User: The target is barstar from Actinomycetes, and the binder is a nanobody.

Target: MPQAEECFALELVERFPPLGKNIDFYYDGPEDFLAHVFFGIEVTREVVAAYVADIGGVSIGGGLDWRGVLGFLNRCLQSGGAAVRTVIGTSFLFQLPTPGHEGYGIVEELDDELARLFESARPNG

Starting nanobody: DVQLVESGGGLVQAGGSLRLSCAASGFTFSEYSMYWGRQAPGKGREWVSFITIKGTLTAYASSVKGRFTISRDNAKNTLYLQMNNLKPEDTALYYCAKGGPDSPLLFDSWGQGTQVTVSS

The two are predicted to dock like this:
Amino acid sequence: MPQAEECFALELVERFPPLGKNIDFYYDGPEDFLAHVFFGIEVTREVVAAYVADIGGVSIGGGLDWRGVLGFLNRCLQSGGAAVRTVIGTSFLFQLPTPGHEGYGIVEELDDELARLFESARPNG
Amino acid sequence: DVQLVESGGGLVQAGGSLRLSCAASGFTFSEYSMYWGRQAPGKGREWVSFITIKGTLTAYASSVKGRFTISRDNAKNTLYLQMNNLKPEDTALYYCAKGGPDSPLLFDSWGQGTQVTVSS
């Protein structure tokens, strides 16, 4: 059985190819995808970096569409099952910057379902 | 209604090749990821391969990786499985299935399947 999280990661990467550049590093064997590491490290890092570059005025076209990624993840929470919700909440959202650190403003960009799950995962912000 | 119709199965000698097709109707094929699965006699269903919505990324069960290739033609609403270097253990009823973002949990439609029998 493929992990639901692997299928989800492949759909994400198909939509947002820059997120796939390092995906091979997140495999520990042919069917052993390290989903929580991929979403918590690779996806979070790339999305926050793109956000910071964009709000700082240094983003040039061709970079990661971080708004698009957030929108896609929000839609997946509306229709996805427990595996999708868990990896978004416990890995992606949990690893967003903490208050006072660079990029924390991205929390204000979370749409309705992401914002609700973020509040559950990190109730103190 | 969702309809998935598999074809291309048959009897083939070990080392041979077959190409399976899955004709889809009753839903917008180009909006869903797709799967191939199989069921050998006396066993539960086993996934075989997965393909993303646009067909640019794929995944395979380790038992078939390097021998099977999944592909799709969204203009023809058709999913394919090219099976090479077939082995007797590949003998099974092969079926396609419609998925989504959390595909194993949303696996709710499949066809009747097409029989593949691989002789020694």

How does the starting design sit on the target?

Model: Mainly through CDR2, where binder residues T52 to T56 hydrogen-bond to target E14, on a helix. Binder Y35, F50 and L57 cover neighboring target residues, including C7, L10 and V13. In the framework, W47 rests against target M1 and P2, and S62 meets target E31. Numbering runs sequentially along each chain, without an antibody scheme. Every structure and binding outcome here is computed rather than measured.

User: Binder L57, in CDR2, touches target L10, V13 and E14. Does L57->Y gain or lose affinity?

Model: Neither, by the prediction, so the starting design stays. Tyrosine covers the same residues, and its ring apparently adds little in this setting.

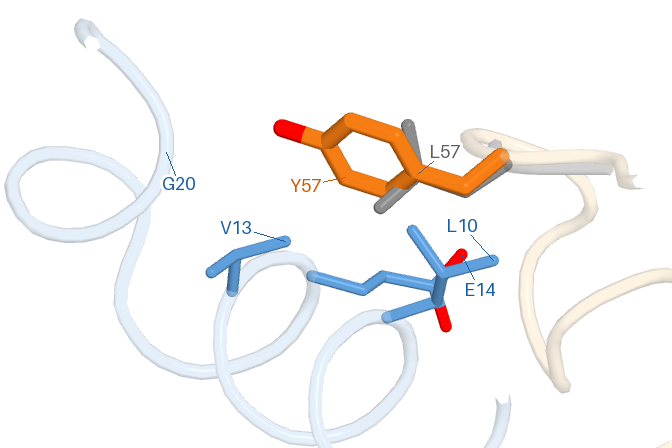
L57->Y, with the old side chain gray, the new one orange, and target L10, V13, E14 and G20 blue. Throughout, dashed lines are the polar contacts of just the one model drawn; the text follows the consensus of the predictions, so the two can differ.

User: Binder L105, in CDR3, just grazes target G81. What does L105->G do to affinity?

Model: It raises predicted affinity greatly, making this the best design so far. Glycine only brushes target A4 and C7, but its neighbors gain contacts: binder D102 makes a backbone hydrogen bond to target S79, P104 meets target C76, and L106 meets target G80. Losing the leucine probably lets the loop settle against the target.

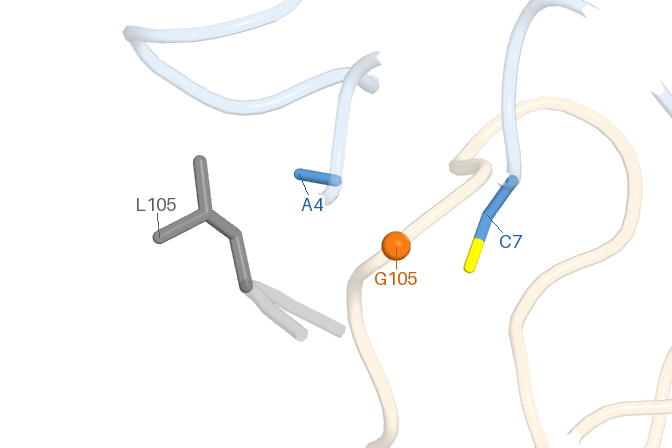
L105->G near target A4 and C7, with the old binder laid onto the new pose.

User: With G105 in place, binder L57 still touches target L10, V13 and E14. Will L57->Y let this design engage more strongly?

Model: Yes, it is predicted to, and the mutation is kept. Tyrosine has the same partners, but binder S33 gains a hydrogen bond to target E11 and K65 reaches target P30, while binder I53 leaves E11 and S62 loses its bond to target E31. The value of the ring seems to depend on how CDR3 sits.

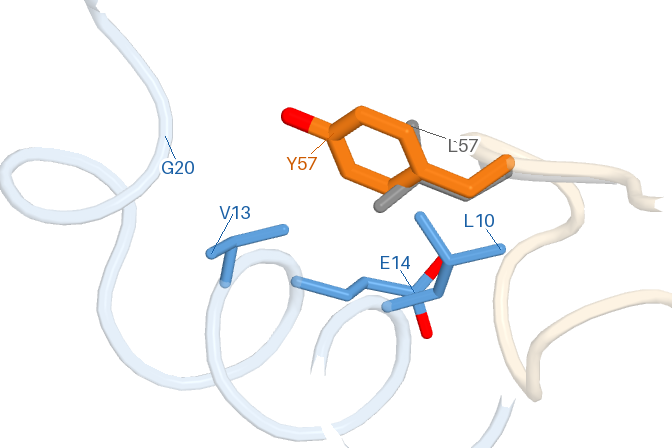
L57->Y beside target L10, V13, E14 and G20.

User: Binder G105 lightly touches target A4 and C7. With G105->I, is binding tightened or loosened?

Model: Loosened greatly in the prediction, so glycine stays. Isoleucine lies against target A4, C7, F8 and V84, but binder G55 loses its bond to target E14 and S103 leaves target S79. A branched hydrophobic group here may make its own contacts at the expense of others.

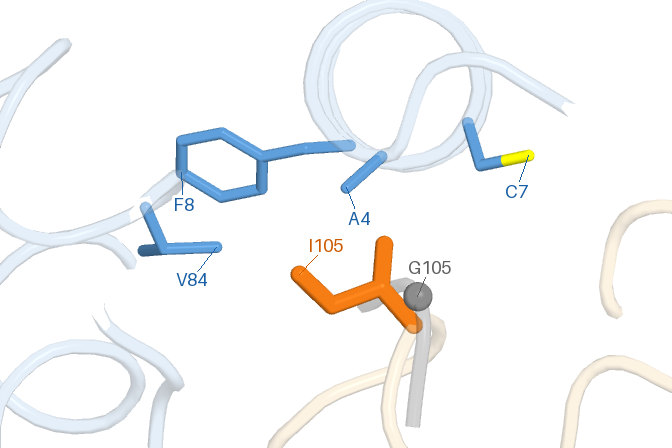
G105->I among target A4, C7, F8 and V84.

User: Binder F107, in CDR3, has no lasting contact with the target. Does F107->V gain or lose affinity?

Model: It gains predicted affinity, and V107 joins Y57 and G105 in the best design so far. Valine also stays off the target, while binder P104 gains contact with target E11 and K65 stops packing against target P30. These contacts do not clearly explain the gain, which may come indirectly through loop shape.

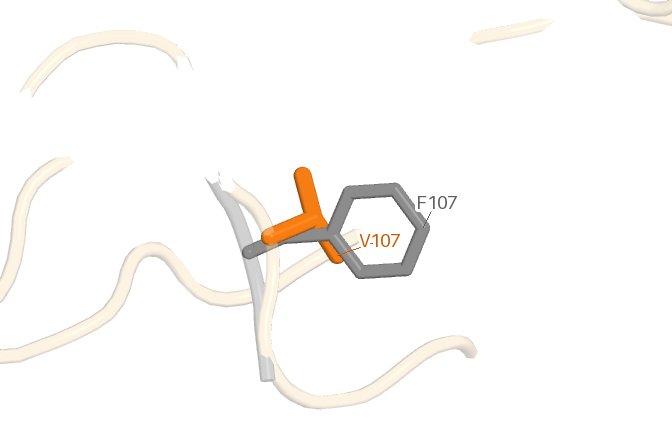
F107->V, with no target residue close enough to draw.

User: Binder S33, in CDR1, hydrogen-bonds to target E11. What does S33->R do to affinity?

Model: It sharply reduces predicted affinity, so serine stays. Arginine forms a salt bridge with E11, but binder F50 loses contact with that residue and G55 loses its bond to target E14. Fitting in the long side chain probably costs more than the charge pair returns.

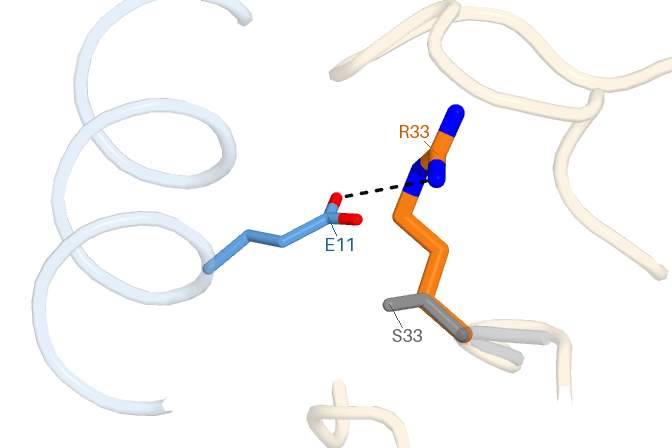
S33->R beside target E11.

User: Binder P104, in CDR3, nestles against target C7, F8, E11 and C76. Will P104->S make the binder engage more strongly?

Model: No, far less strongly in the model, and proline stays. Serine only skims target S79, G80 and V84. Proline likely supplies both a nonpolar surface for that patch and stiffness for the loop.

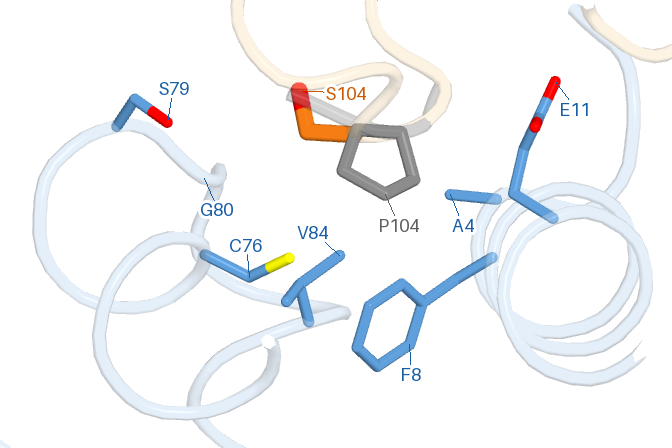
P104->S with target A4, F8, E11, C76, S79, G80 and V84.

User: Binder Y57 lies across target L10, V13 and E14. Does Y57->T tighten or loosen binding?

Model: It loosens predicted binding considerably, so tyrosine stays. Threonine touches target L10 and hydrogen-bonds to its backbone, but gives up V13 and E14. It seems too short to cover this stretch of helix.

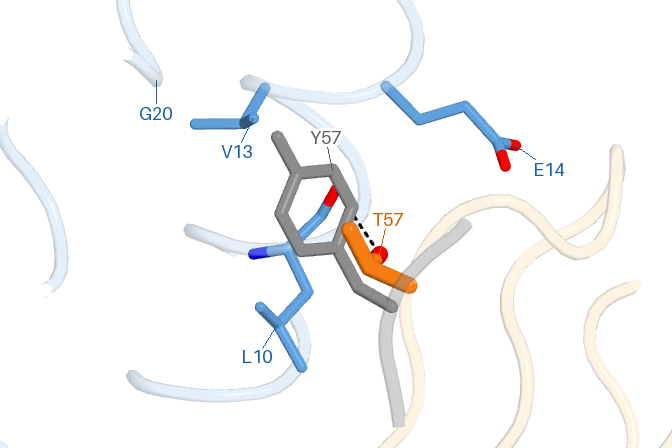
Y57->T beside target L10, V13, E14 and G20.

User: Returning to binder S33 and its hydrogen bond to target E11, does S33->N gain or lose affinity?

Model: It loses predicted affinity and is dropped. Asparagine still bonds to E11, but binder F50 and P104 lose contact with that glutamate, and the negative binder D102 ends up near it. Even a modestly larger side chain appears to disturb this area.

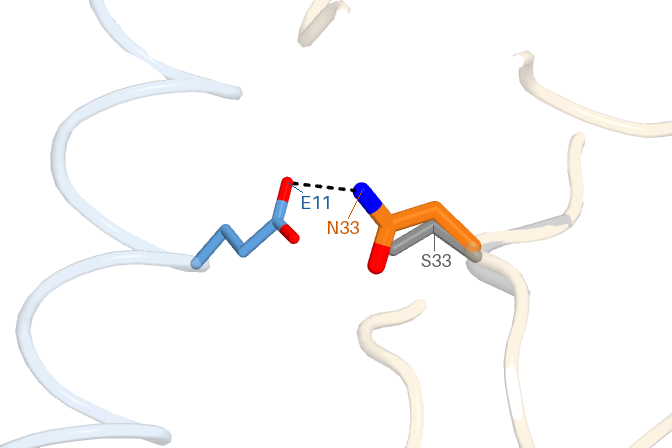
S33->N beside target E11.

User: Binder I53, in CDR2, bonds to target E14 through its backbone. What does I53->Y do to affinity?

Model: It leaves predicted affinity about the same, so isoleucine stays. Tyrosine keeps the bond and adds packing against target E14 and R15. The backbone probably matters more here than the side chain.

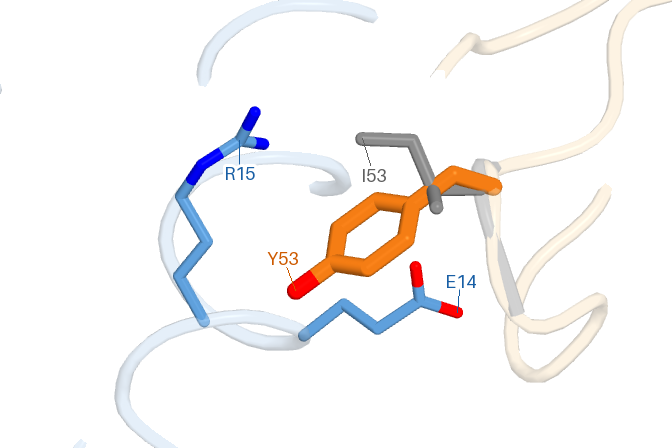
I53->Y beside target E14 and R15.

User: Binder G105 makes only glancing contact with target A4 and C7. Will G105->E let the binder engage more strongly?

Model: No, about as strongly by the prediction, and glycine stays. Glutamate touches target A4 and V84 and hydrogen-bonds to the backbone of target G81, perhaps offsetting losses such as the salt bridge from binder D102 to target R15. Size alone thus seems not to be the trouble with leucine and isoleucine, since a flexible polar side chain is tolerated.

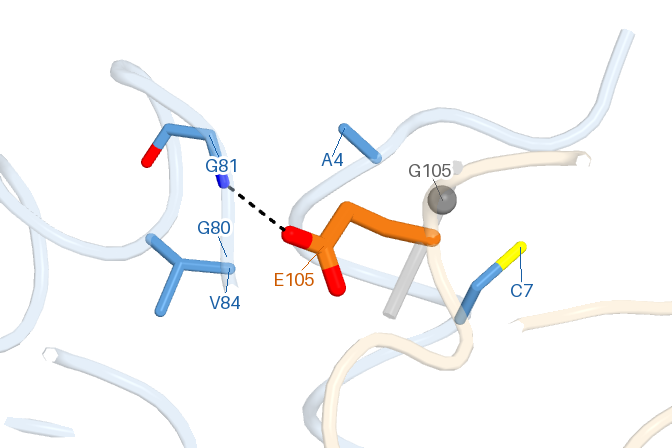
G105->E with target A4, C7, G80, G81 and V84.

User: Binder I53 offers just its backbone bond to target E14. With I53->E, is binding tightened or loosened?

Model: Seemingly neither in the model, so the mutation is not kept. The backbone bond persists, and glutamate forms a salt bridge with target R15 while sitting near the negative E14. Attraction and repulsion may roughly cancel.

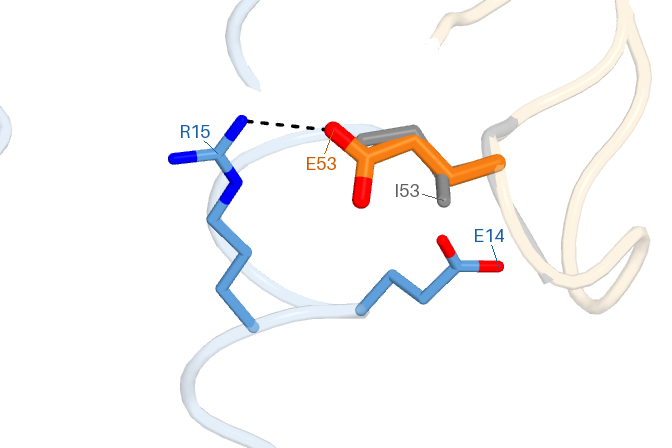
I53->E beside target E14 and R15.

User: Binder D102, in CDR3, forms salt bridges with target R15 and R75 and rests against R75. Does D102->S gain or lose affinity?

Model: It loses a great deal of predicted affinity, so aspartate stays. Serine still touches R75 and makes a backbone hydrogen bond to target S79, but both salt bridges vanish. The missing charge is the likely cause.

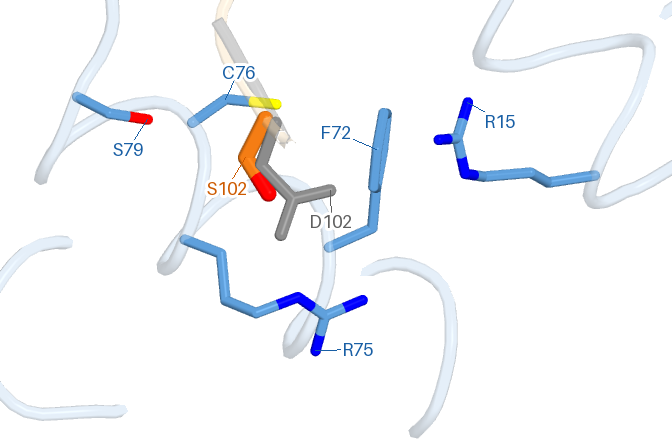
D102->S with target R15, F72, R75, C76 and S79.

User: Binder T56, in CDR2, touches target E14 and bonds to it through both backbone and side chain. What does T56->R do to affinity?

Model: It reduces predicted affinity, and threonine stays. Arginine keeps only the backbone bond and forms no salt bridge, while binder G55 loses its bond to E14. A short, well-placed hydroxyl appears to suit this glutamate better than a long positive side chain.

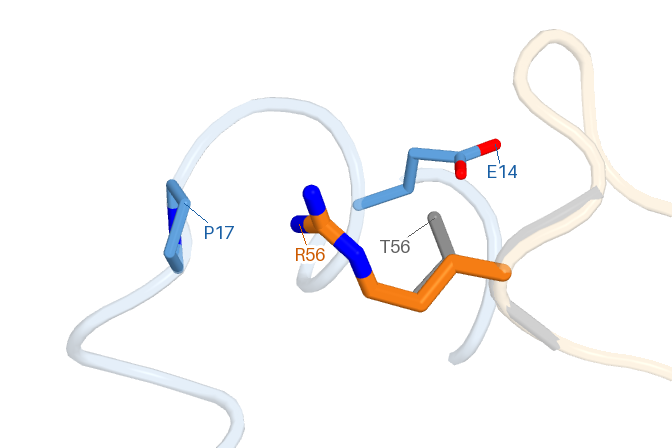
T56->R near target E14 and P17.

User: Binder D102 pairs with target R15 and R75. Will D102->I make the binder engage more strongly?

Model: No, it is expected to engage far less strongly and is dropped. Isoleucine touches only target S79, and binder S33 loses its bond to target E11. Nonpolar bulk apparently cannot replace a charge beside those arginines.

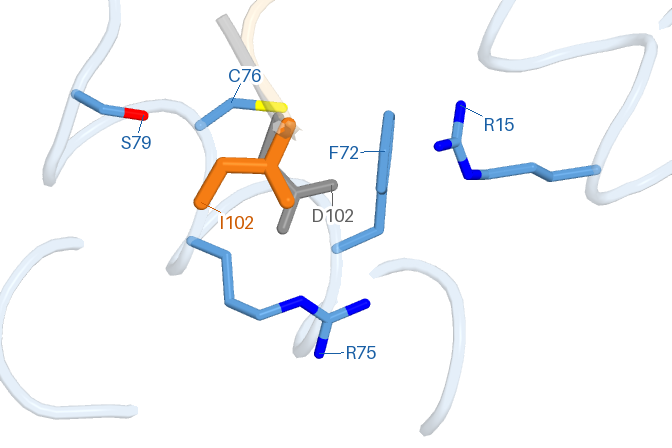
D102->I with target R15, F72, R75, C76 and S79.

User: Binder T52, in CDR2, sits against target L10, E11 and E14 and hydrogen-bonds to E14. Does T52->D tighten or loosen binding?

Model: It loosens predicted binding severely, so threonine stays. The model cannot place this design reliably, leaving its contacts unknown. A plausible cause is repulsion between the aspartate and target E11 and E14.

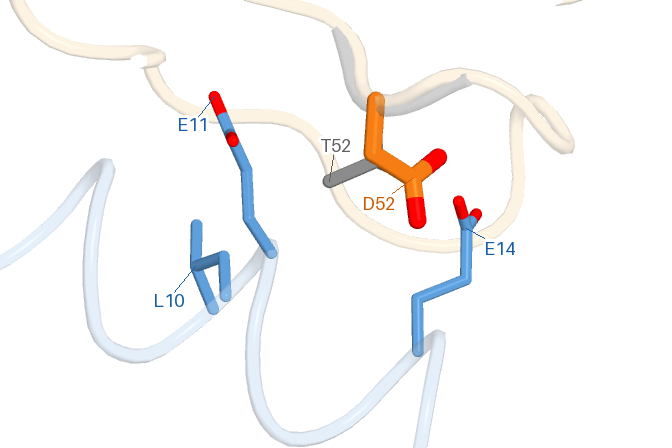
T52->D near target L10, E11 and E14, with the variant laid onto the earlier design's pose.

User: Binder S103, in CDR3, touches target S79. Does S103->E gain or lose affinity against the best design so far?

Model: It loses heavily in the prediction, and serine stays. Glutamate still touches S79, while binder I53 replaces S33 in bonding to target E11. The contacts do not explain so large a loss.

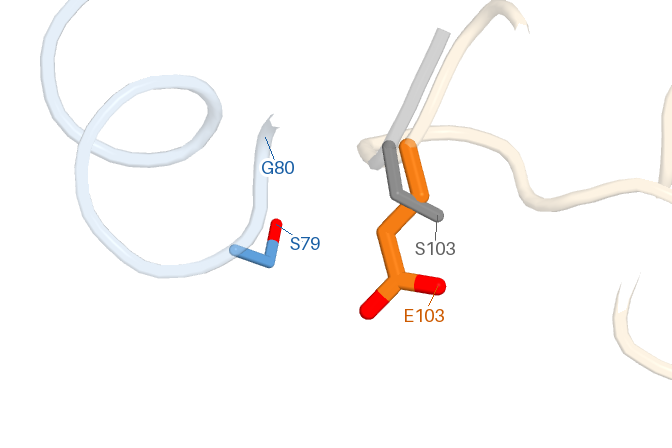
S103->E beside target S79 and G80.

User: Given the salt bridges from binder D102 to target R15 and R75, what does D102->Q do to affinity?

Model: It reduces predicted affinity greatly, so aspartate stays. Glutamine touches R75 and makes a backbone bond to target S79, but forms neither salt bridge. As with serine, polarity without charge seems insufficient.

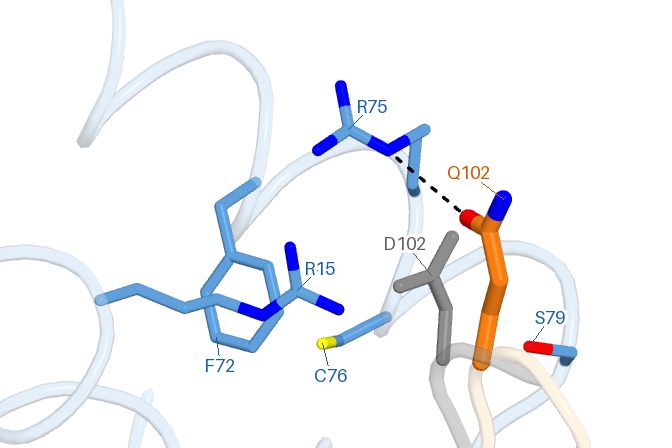
D102->Q with target R15, F72, R75, C76 and S79.

User: Which design is best overall?

Model: The one carrying L57->Y, L105->G and F107->V. It is predicted to bind far better than the start, with a confidently modelled interface.

Its sequence: DVQLVESGGGLVQAGGSLRLSCAASGFTFSEYSMYWGRQAPGKGREWVSFITIKGTYTAYASSVKGRFTISRDNAKNTLYLQMNNLKPEDTALYYCAKGGPDSPGLVDSWGQGTQVTVSS

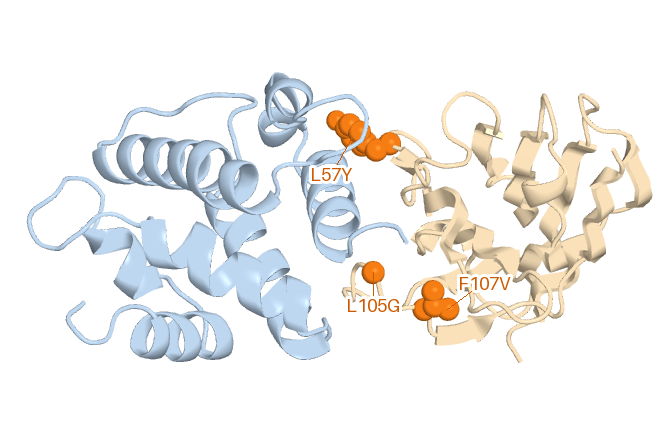
The whole final complex, with the target pale blue, the binder pale orange, and side chains that differ from the start as orange spheres.

User: What does this target want from a binder?

Model: The predictions favor a CDR2 that surrounds target E14 with backbone hydrogen bonds and the hydroxyls of binder T52 and T56. Beside it, they favor aromatic cover from binder F50 and Y57 around target L10, and a small serine at binder position 33 for target E11. In CDR3, they favor a negative charge at 102 for target R15 and R75, serine at 103, and proline at 104 against target C7, F8 and C76. Glycine or glutamate suits binder position 105, valine is preferred to phenylalanine at 107, and 53 tolerates quite different side chains.

They disfavor aspartate at binder position 52, uncharged residues at 102, glutamate at 103, branched hydrophobic residues at 105, and small polar replacements at 57 or 104. They also disfavor arginine at 33 or 56 despite the nearby target glutamates, which suggests that an opposite charge helps only where the side chain also fits.